User: How can a binder grip a site where greasy side chains and prolines lie among positively charged arginines and lysine? My target is a bacterial acyl-CoA thioesterase, and my design is a 92-residue minibinder.

Target: MQKIEPATLESANNISMMRTLNIHLREIGDTHAIMEVTVCELHRNYFGGAHGGLIATLVDTVSFFPRPLLPSGKNSATTNLNVTYVRPAAMGDDLTARSELIHMGRRMASLTVTVKNQNDKLVAHGTVTLMVF

Starting binder: HRPYTKEELAIKKALKKIQKAIFKEAKKLKKKGIKTPEDAERFLALYAAYQITEDIADIYFPDEDDDDYYDFMLAVSSEILLAEEILARANQ

Predicted starting complex, target first:
Amino acid sequence: MQKIEPATLESANNISMMRTLNIHLREIGDTHAIMEVTVCELHRNYFGGAHGGLIATLVDTVSFFPRPLLPSGKNSATTNLNVTYVRPAAMGDDLTARSELIHMGRRMASLTVTVKNQNDKLVAHGTVTLMVF
Amino acid sequence: HRPYTKEELAIKKALKKIQKAIFKEAKKLKKKGIKTPEDAERFLALYAAYQITEDIADIYFPDEDDDDYYDFMLAVSSEILLAEEILARANQ
């Protein structure tokens, strides 16, 4: 079989939100996905660390990319996004968000997400529900 | 949830039989390999047929969710994406 590069990785990394926030989709797995970001000035909050919105964006966005959710024909939208912030993220941190697809049905999908820093320490944990329509 | 009528059970059985046949054919094409635009069109037709059976199941059994759809998508989502890419490149 001749190898064809997945258009989804290229398309995801060209989305304006991804480019603007310097977020990179790294891996599309059978039941997981991985995104990465390096915290920089555009993410800075009032207190000097990474804005909680960056973390929430990682949790939300990485949840769309486990492979079963990617085929065309149906749309997904987040209906519930729950983020627990465990550890602050500082300027220069390398954050890795990993989603895990727990279940997918006709109408919804359920995922968990971890966000870890370069020292493999938990920064945040998320639970995400997607509506499928 | 009320018990299903005899007619509803017959529809459910027929839908599951159709889905099983589609899944069997999709696995056969997966094993053979999806290489040409014709292969891709055929695979996506099977995917569309499966989606139609899910739409029908949603009409008759809207409160049901089972593992069959997830199992199908786990098994063939890579091939669906490959088929979509093959056709996208063929249309450029």
């Amino acid at each position: 079989m001749q190898k064809i590069e997945p258009a989804t990785l290229e398309s995801a990394n060209n989305i304006s939100m991804m480019r603007t926030l310097n977020i990179h989709l790294r891996e599309i797995g059978d039941t997981h996905a991985i995104m990465e970001v390096t915290v920089c000035e555009l993410h800075r909050n009032y207190f000097g660390g990474a804005h909680g919105g960056l973390i929430a964006t990682l949790v939300d966005t990485v949840s769309f990319f486990p492979r079963p959710l990617l085929p065309s024909g149906k749309n997904s939208a987040t209906t519930n996004l729950n983020v627990t912030y465990v550890r602050p993220a500082a300027m220069g941190d390398d954050l890795t968000a990993r989603s895990e697809l727990i279940h997918m049905g006709r109408r919804m999908a359920s995922l968990t997400v971890t966000v870890k820093n370069q020292n493999d320490k938990l920064v945040a944990h998320g639970t995400v529900t997607l509506m499928v329509f | 949830h009320r018990p299903y009528t005899k007619e509803e059970l017959a529809i459910k059985k027929a839908l599951k039989k159709i889905q099983k046949a589609i899944f069997k054919e999709a696995k056969k094409l997966k094993k053979k390999g999806i290489k040409t635009p014709e292969d891709a069109e055929r695979f996506l037709a099977l995917y569309a047929a499966y989606q139609i059976t899910e739409d029908i199941a949603d009409i008759y059994f809207p409160d049901e969710d089972d593992d069959d759809y997830y199992d199908f998508m786990l098994a063939v989502s890579s091939e669906i994406l490959l088929a979509e890419e093959i056709l996208a490149r063929a249309n450029q």

Model: It has to cover nonpolar surface while leaving charged groups either water or a partner. Nothing here has been made or tested; all structures and binding effects are predictions.

User: Gain, loss or no change from the mutation p.Tyr70Ile in the binder's third helix?

Model: No change is predicted. Tyrosine rests against the target's Leu101, His103 and Met104, and isoleucine keeps all but His103. Binder Met73 and Leu74 pick up target Pro68, while binder Tyr47 leaves target Pro71. These shifts may cancel, and the starting design remains the running best.

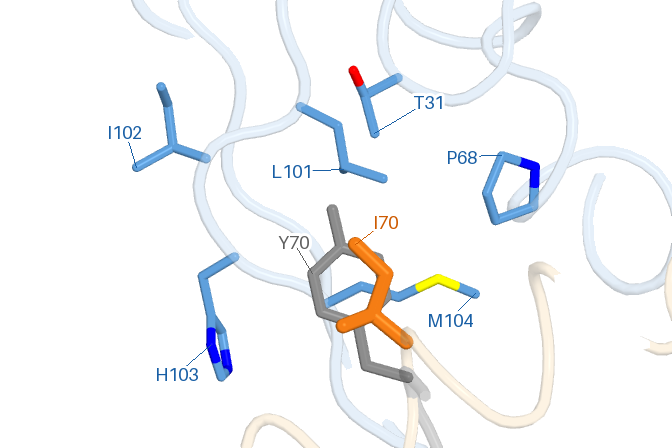
The p.Tyr70Ile site, with the old side chain gray, the new one orange, and target residues including Leu101, His103 and Met104 blue. Only one of the repeated predictions is pictured each time, with dashes for its possible hydrogen bonds; the text follows the consensus of the predictions, so the two can differ.

User: Would p.Ser77Arg, in the same helix, bind better or worse than the running best?

Model: Far worse, by prediction. The small serine fits against target Arg67 and Pro71, whereas the variant cannot be placed reliably. Arginine plausibly brings too much bulk, along with a positive charge beside another.

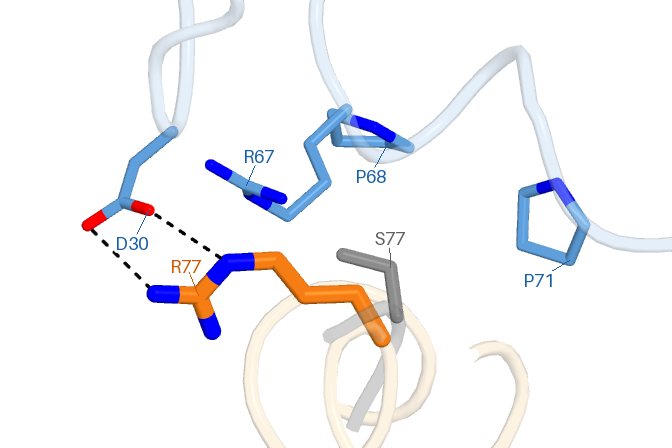
The p.Ser77Arg site beside target Arg67 and Pro71.

User: What verdict would you give p.Leu81Val, one turn along?

Model: Unfavourable; predicted binding goes down. Leucine spans target Arg67, Leu70 and Pro71, but valine loses Arg67, probably because it is shorter.

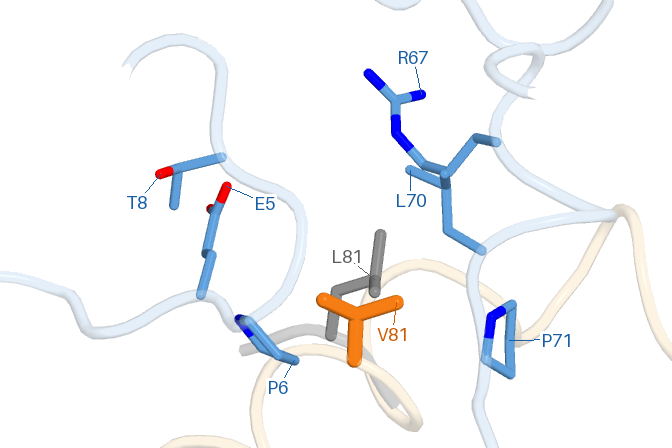
Target Arg67, Leu70 and Pro71 around p.Leu81Val.

User: Tell me whether p.Asp65Gln, in a binder loop, affects binding.

Model: It seems to: modelled binding weakens. Aspartate only grazes target His103, Gly105 and Arg106, and glutamine grazes His103 alone. Losing negative charge near an arginine may matter, but such faint contacts explain little.

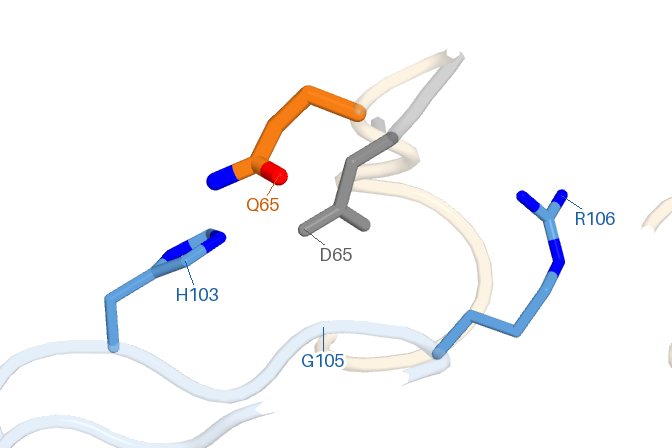
The p.Asp65Gln site with target His103, Gly105 and Arg106.

User: Briefly, what is the expected effect of p.Leu81Glu?

Model: It is expected to diminish binding. Glutamate forms a salt bridge with target Arg67 and reaches Ile4, but gives up Leu70 and Pro71. Binder Ser77 also loses that proline, while binder Tyr69 gains a hydrogen bond to target Lys74. Together with the valine trial, this suggests position 81 needs nonpolar reach.

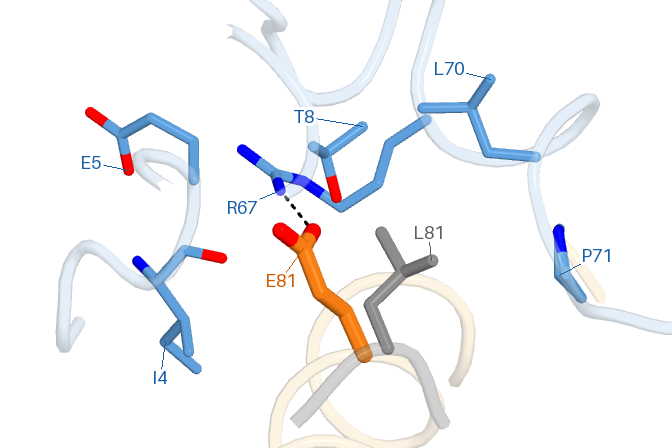
Target Ile4, Arg67, Leu70 and Pro71 around p.Leu81Glu.

User: Is binding better after p.Ser77Asp, or not?

Model: No, it is predicted to be much worse. Aspartate might seem a good partner for target Arg67, yet serine's fit against Arg67 and Pro71 gives way to no dependable arrangement. Charge repulsion therefore cannot explain both trials at this position.

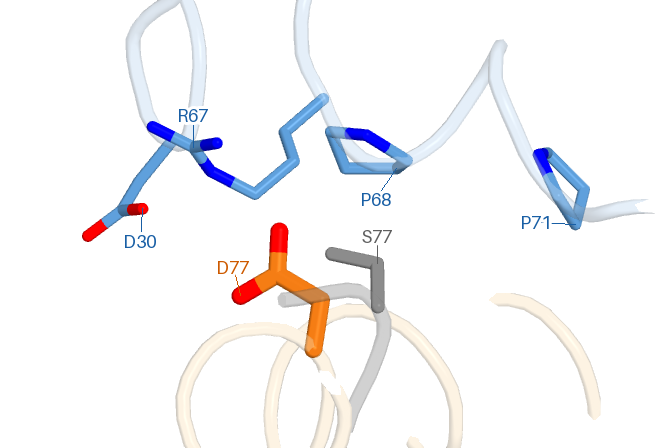
The p.Ser77Asp site near target Asp30, Arg67 and Pro71.

User: Gain, loss or no change from p.Ser78Trp, next door?

Model: A predicted gain, and this becomes the running best. Serine offers a hydrogen bond to target Arg67, while tryptophan lies against Met1, Ile4, Glu5, Thr8, Ile28, Arg67 and Leu70. Its broad ring appears to cover surface that serine cannot reach. Binder Tyr70, Met73 and Leu74 also gain target Pro68, though binder Tyr47 loses target Pro71 and binder Tyr70 loses target His103.

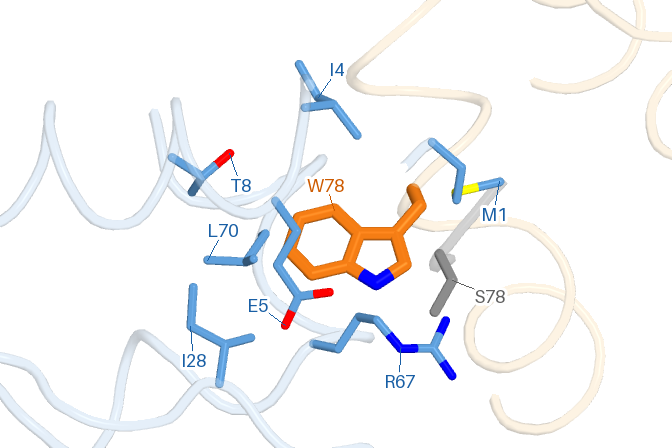
The p.Ser78Trp site among target Ile4, Thr8, Ile28, Arg67 and Leu70.

User: Would p.Trp78Glu bind better or worse than this new running best?

Model: Worse, the predictions say. Of tryptophan's target partners, glutamate retains only Arg67. Binder Tyr70 regains target His103 and hydrogen-bonds to the backbone of target Leu101, but that apparently cannot replace the ring's coverage.

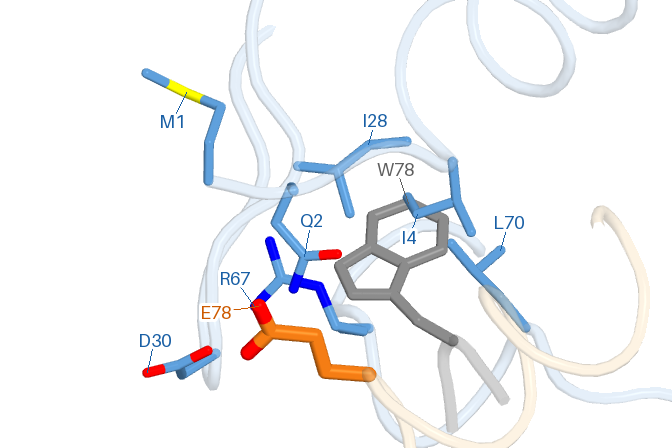
Target Ile4, Ile28, Arg67 and Leu70 around p.Trp78Glu.

User: What is your verdict on p.Met73Tyr, also in the third helix?

Model: Strongly unfavourable; computed binding drops sharply. Methionine nestles among target Pro68, Pro71 and Met104, and with tyrosine no trustworthy complex emerges. A flexible chain may fit where a rigid ring cannot.

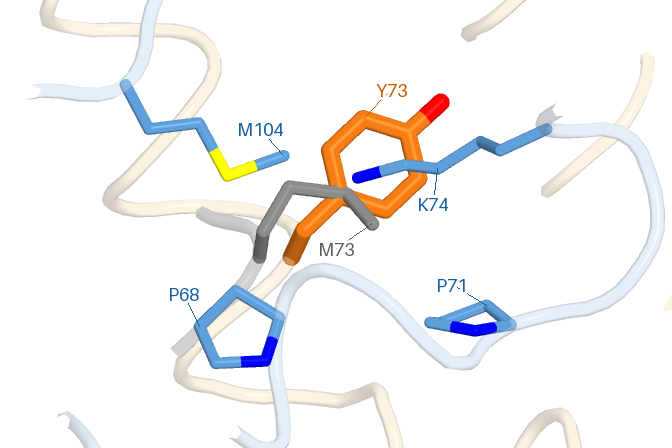
The p.Met73Tyr site among target Pro68, Pro71 and Met104.

User: Tell me whether p.Tyr47Leu, in the second helix, affects binding.

Model: It seems to: predicted binding weakens greatly. In the running best, tyrosine only brushes target Pro71 and Ser72, and leucine makes no lasting contact. That small difference does not explain so large a loss.

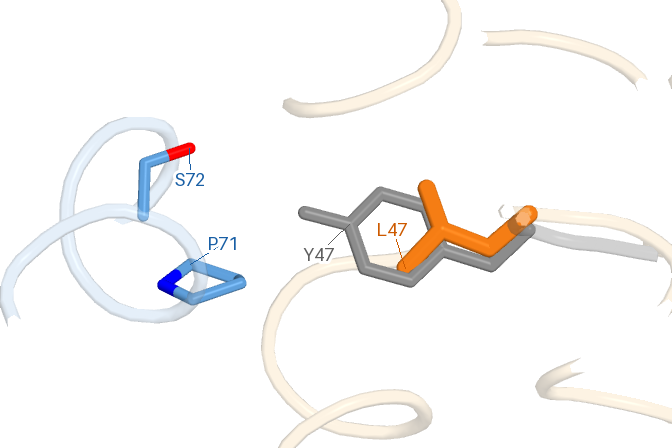
Target Pro71 and Ser72 near p.Tyr47Leu.

User: In short, what should I expect from p.Trp78Asp?

Model: It is expected to reduce binding. Aspartate trades tryptophan's wide contact for a salt bridge with target Arg67, and binder Leu74 and Ser77 lose their hydrogen bonds to that arginine. A charge pair seems a poor substitute for covering this patch.

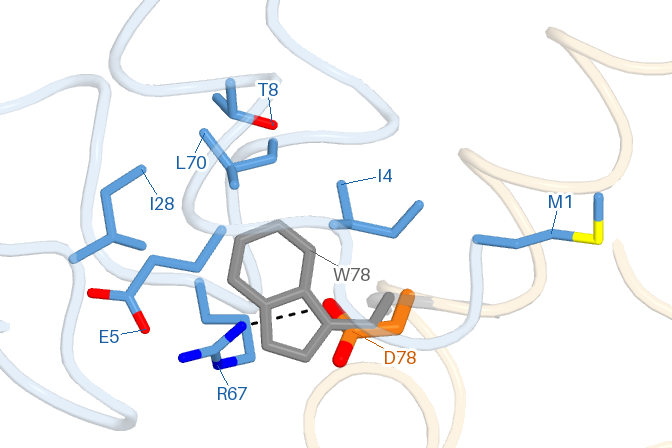
The p.Trp78Asp site with target Ile4, Ile28 and Arg67.

User: Is binding better after p.Gln51Phe, in the second helix?

Model: No, it is modelled as far worse. Glutamine lies against target Arg106, whereas phenylalanine meets Lys74 and the binder shifts. Binder Glu84 gains hydrogen bonds to target Ser72, but binder Asp55 loses its salt bridge to target Arg106. The ring may disrupt this polar edge of the interface.

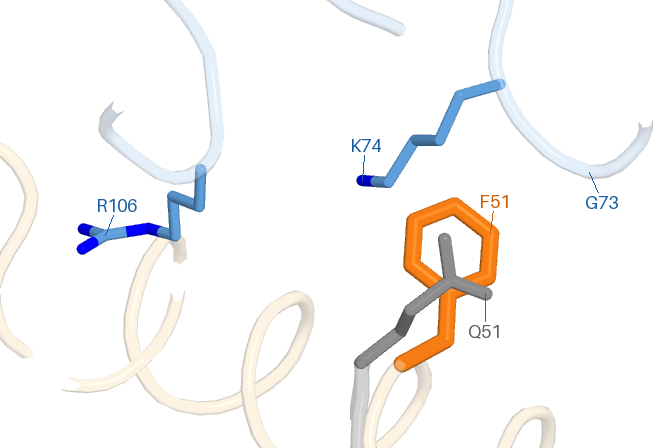
Target Lys74 and Arg106 beside p.Gln51Phe.

User: Gain, loss or no change from p.Glu79Leu, in the third helix?

Model: A large predicted loss. Glutamate touches target Met1, leucine finds no stable partner, and binder Trp78 loses that methionine too. Contacts with a chain end, which is often mobile, are a weak explanation for such a drop.

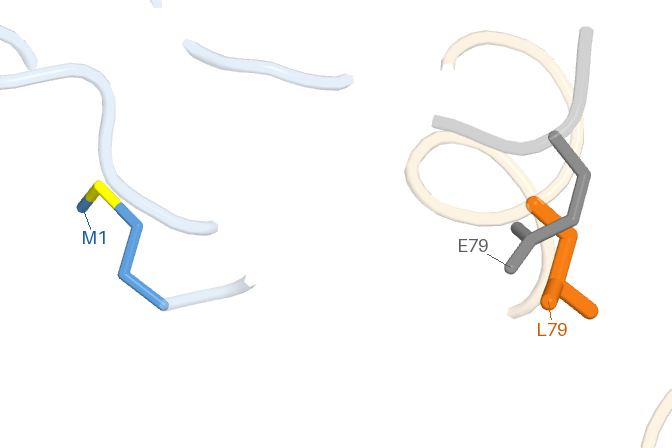
The p.Glu79Leu site with target Met1.

User: Would p.Leu74Asp bind better or worse than the running best?

Model: Much worse, by prediction, with no reliable placement. This third-helix leucine sits against target Asp30 and Pro68 and makes a backbone hydrogen bond with Arg67. Aspartate would remove nonpolar contact and probably set one negative charge against another.

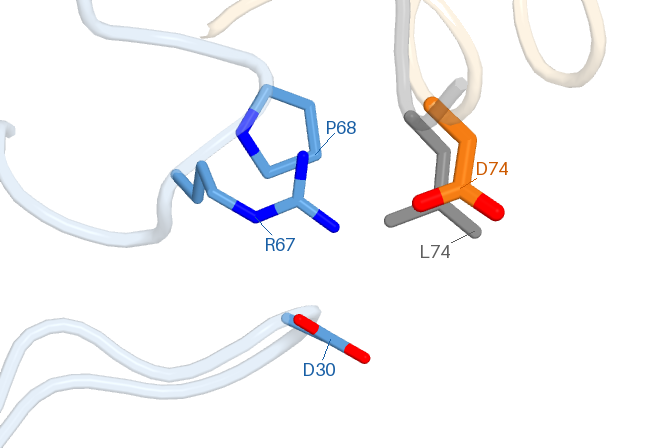
The p.Leu74Asp variant overlaid on the earlier design's pose, with target Asp30, Arg67 and Pro68.

User: What verdict does p.Glu85Phe get, further along that helix?

Model: Very unfavourable; predicted binding falls steeply. Glutamate hardly reaches target Ile4, while phenylalanine settles against Ile4 and Ala7. Across the interface, binder Gln51 and Asp55 lose target Arg106, and binder Glu54 exchanges packing against it for a salt bridge. The local gain may come at a distant cost, though the cause is uncertain.

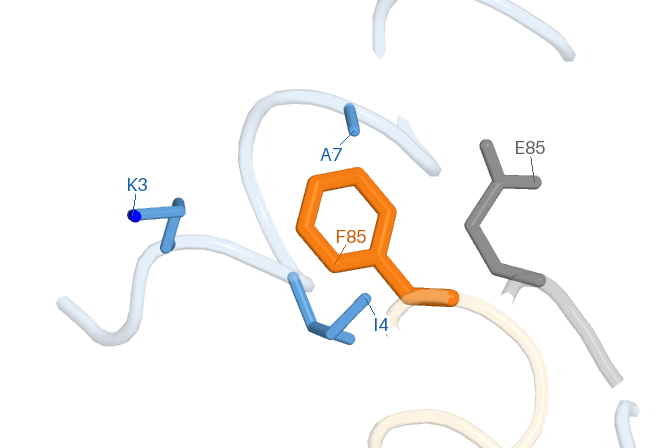
Target Lys3, Ile4 and Ala7 around p.Glu85Phe.

User: Tell me whether p.Trp78Val makes a difference.

Model: It seems to: computed binding weakens. Valine touches only target Arg67, and binder Ser77 loses its hydrogen bond to that residue's backbone. Being nonpolar is apparently not enough without tryptophan's reach.

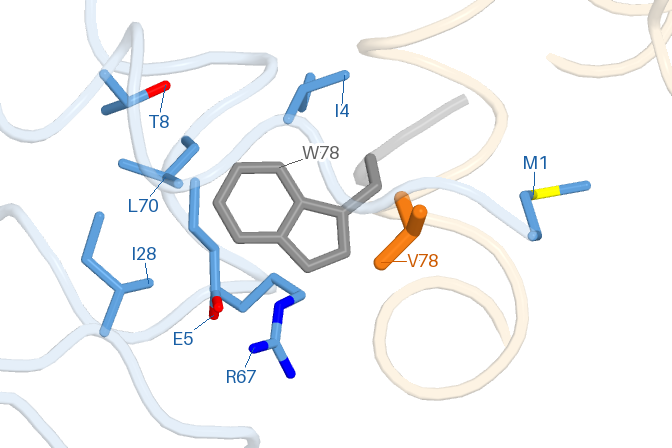
The p.Trp78Val site with target Ile4, Ile28, Arg67 and Leu70.

User: For a short answer, what is the expected effect of p.Ser77Glu?

Model: It is expected to diminish binding severely. In the running best, serine tucks against target Arg67 and Pro71 and hydrogen-bonds to the arginine's side chain and backbone. Glutamate yields no convincing complex. Like arginine and aspartate, it is both larger and charged, so either property could be responsible.

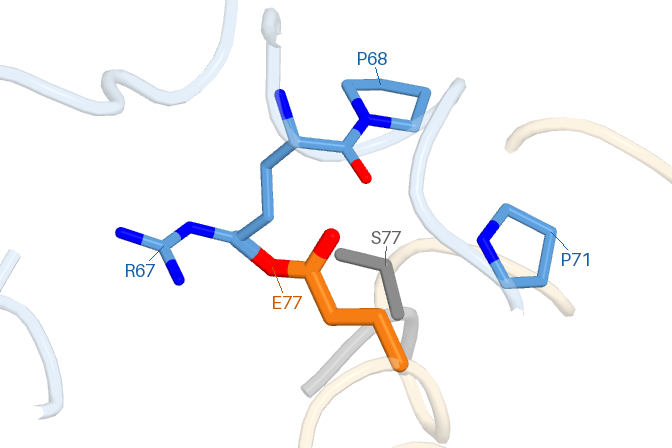
Target Arg67, Pro68 and Pro71 around p.Ser77Glu.

User: Is binding better after p.Trp78His, or not?

Model: No, it is predicted to be worse. Histidine merely skims target Glu5 and Arg67, and the binder shifts, its Gln51 and Asp55 losing target Arg106. A smaller, more polar ring seems unable to cover tryptophan's patch.

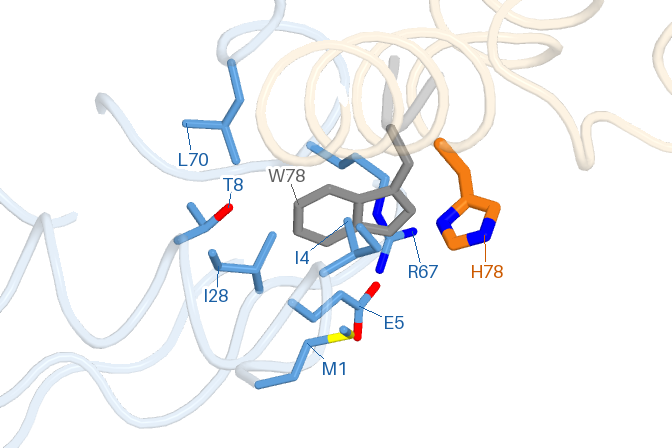
The p.Trp78His site with target Ile4, Glu5 and Arg67.

User: Gain, loss or no change from p.Tyr70Ile, now with binder Trp78 present?

Model: A predicted gain, and it is carried forward. Tyrosine here contacts target Pro68, Leu101 and Met104, and isoleucine keeps Leu101 and Met104. Binder Trp78 and Glu79 both lose target Met1. The contacts do not explain the improvement, but the same mutation is neutral in the starting design, so its value appears to depend on context.

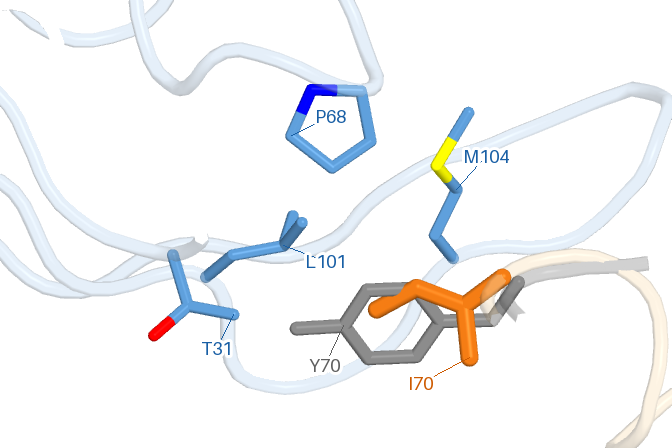
Target Pro68, Leu101 and Met104 around p.Tyr70Ile.

User: Which design is best overall?

Model: The one carrying p.Ser78Trp and p.Tyr70Ile. It is predicted to bind better than the start, with a confidently modelled interface.

Final binder: HRPYTKEELAIKKALKKIQKAIFKEAKKLKKKGIKTPEDAERFLALYAAYQITEDIADIYFPDEDDDDYIDFMLAVSWEILLAEEILARANQ

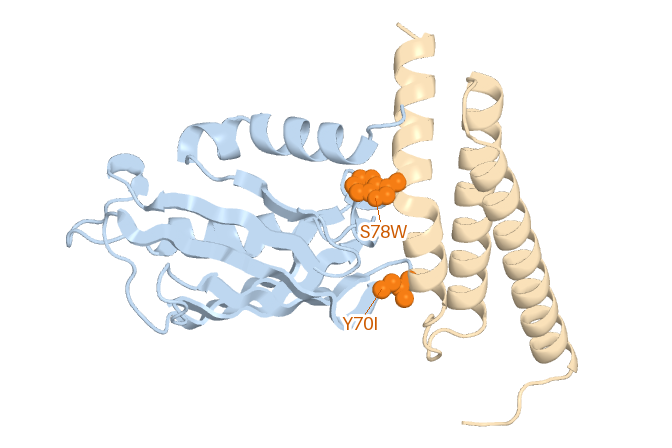
The whole final complex, with the target pale blue, the binder pale orange, and the binder's Ile70 and Trp78 side chains as orange spheres.

User: What does this target want from a binder?

Model: The predictions favor a largely nonpolar face on the third helix. Binder position 78 does best with tryptophan, spread over target Ile4, Glu5, Thr8, Ile28, Arg67 and Leu70. With that in place, isoleucine suits position 70, against target Leu101 and Met104. The binder's flexible Met73 and nonpolar Leu74 cover target Pro68, and its Leu81 reaches target Ile4 and Leu70. Between them, position 77 favors a small, uncharged serine beside target Arg67 and Pro71.

At the edge, the predictions favor polar partners: binder Gln51, Glu54 and Asp55 around target Arg106, and binder Glu84 opposite target Lys74. They also favor keeping binder Tyr47, Asp65, Glu79 and Glu85, despite their sparse contacts.

They argue against charged replacements at binder positions 74, 77, 78 and 81, even where a salt bridge forms, against smaller side chains at 78 and 81, and against the aromatic rings tried at 51, 73 and 85.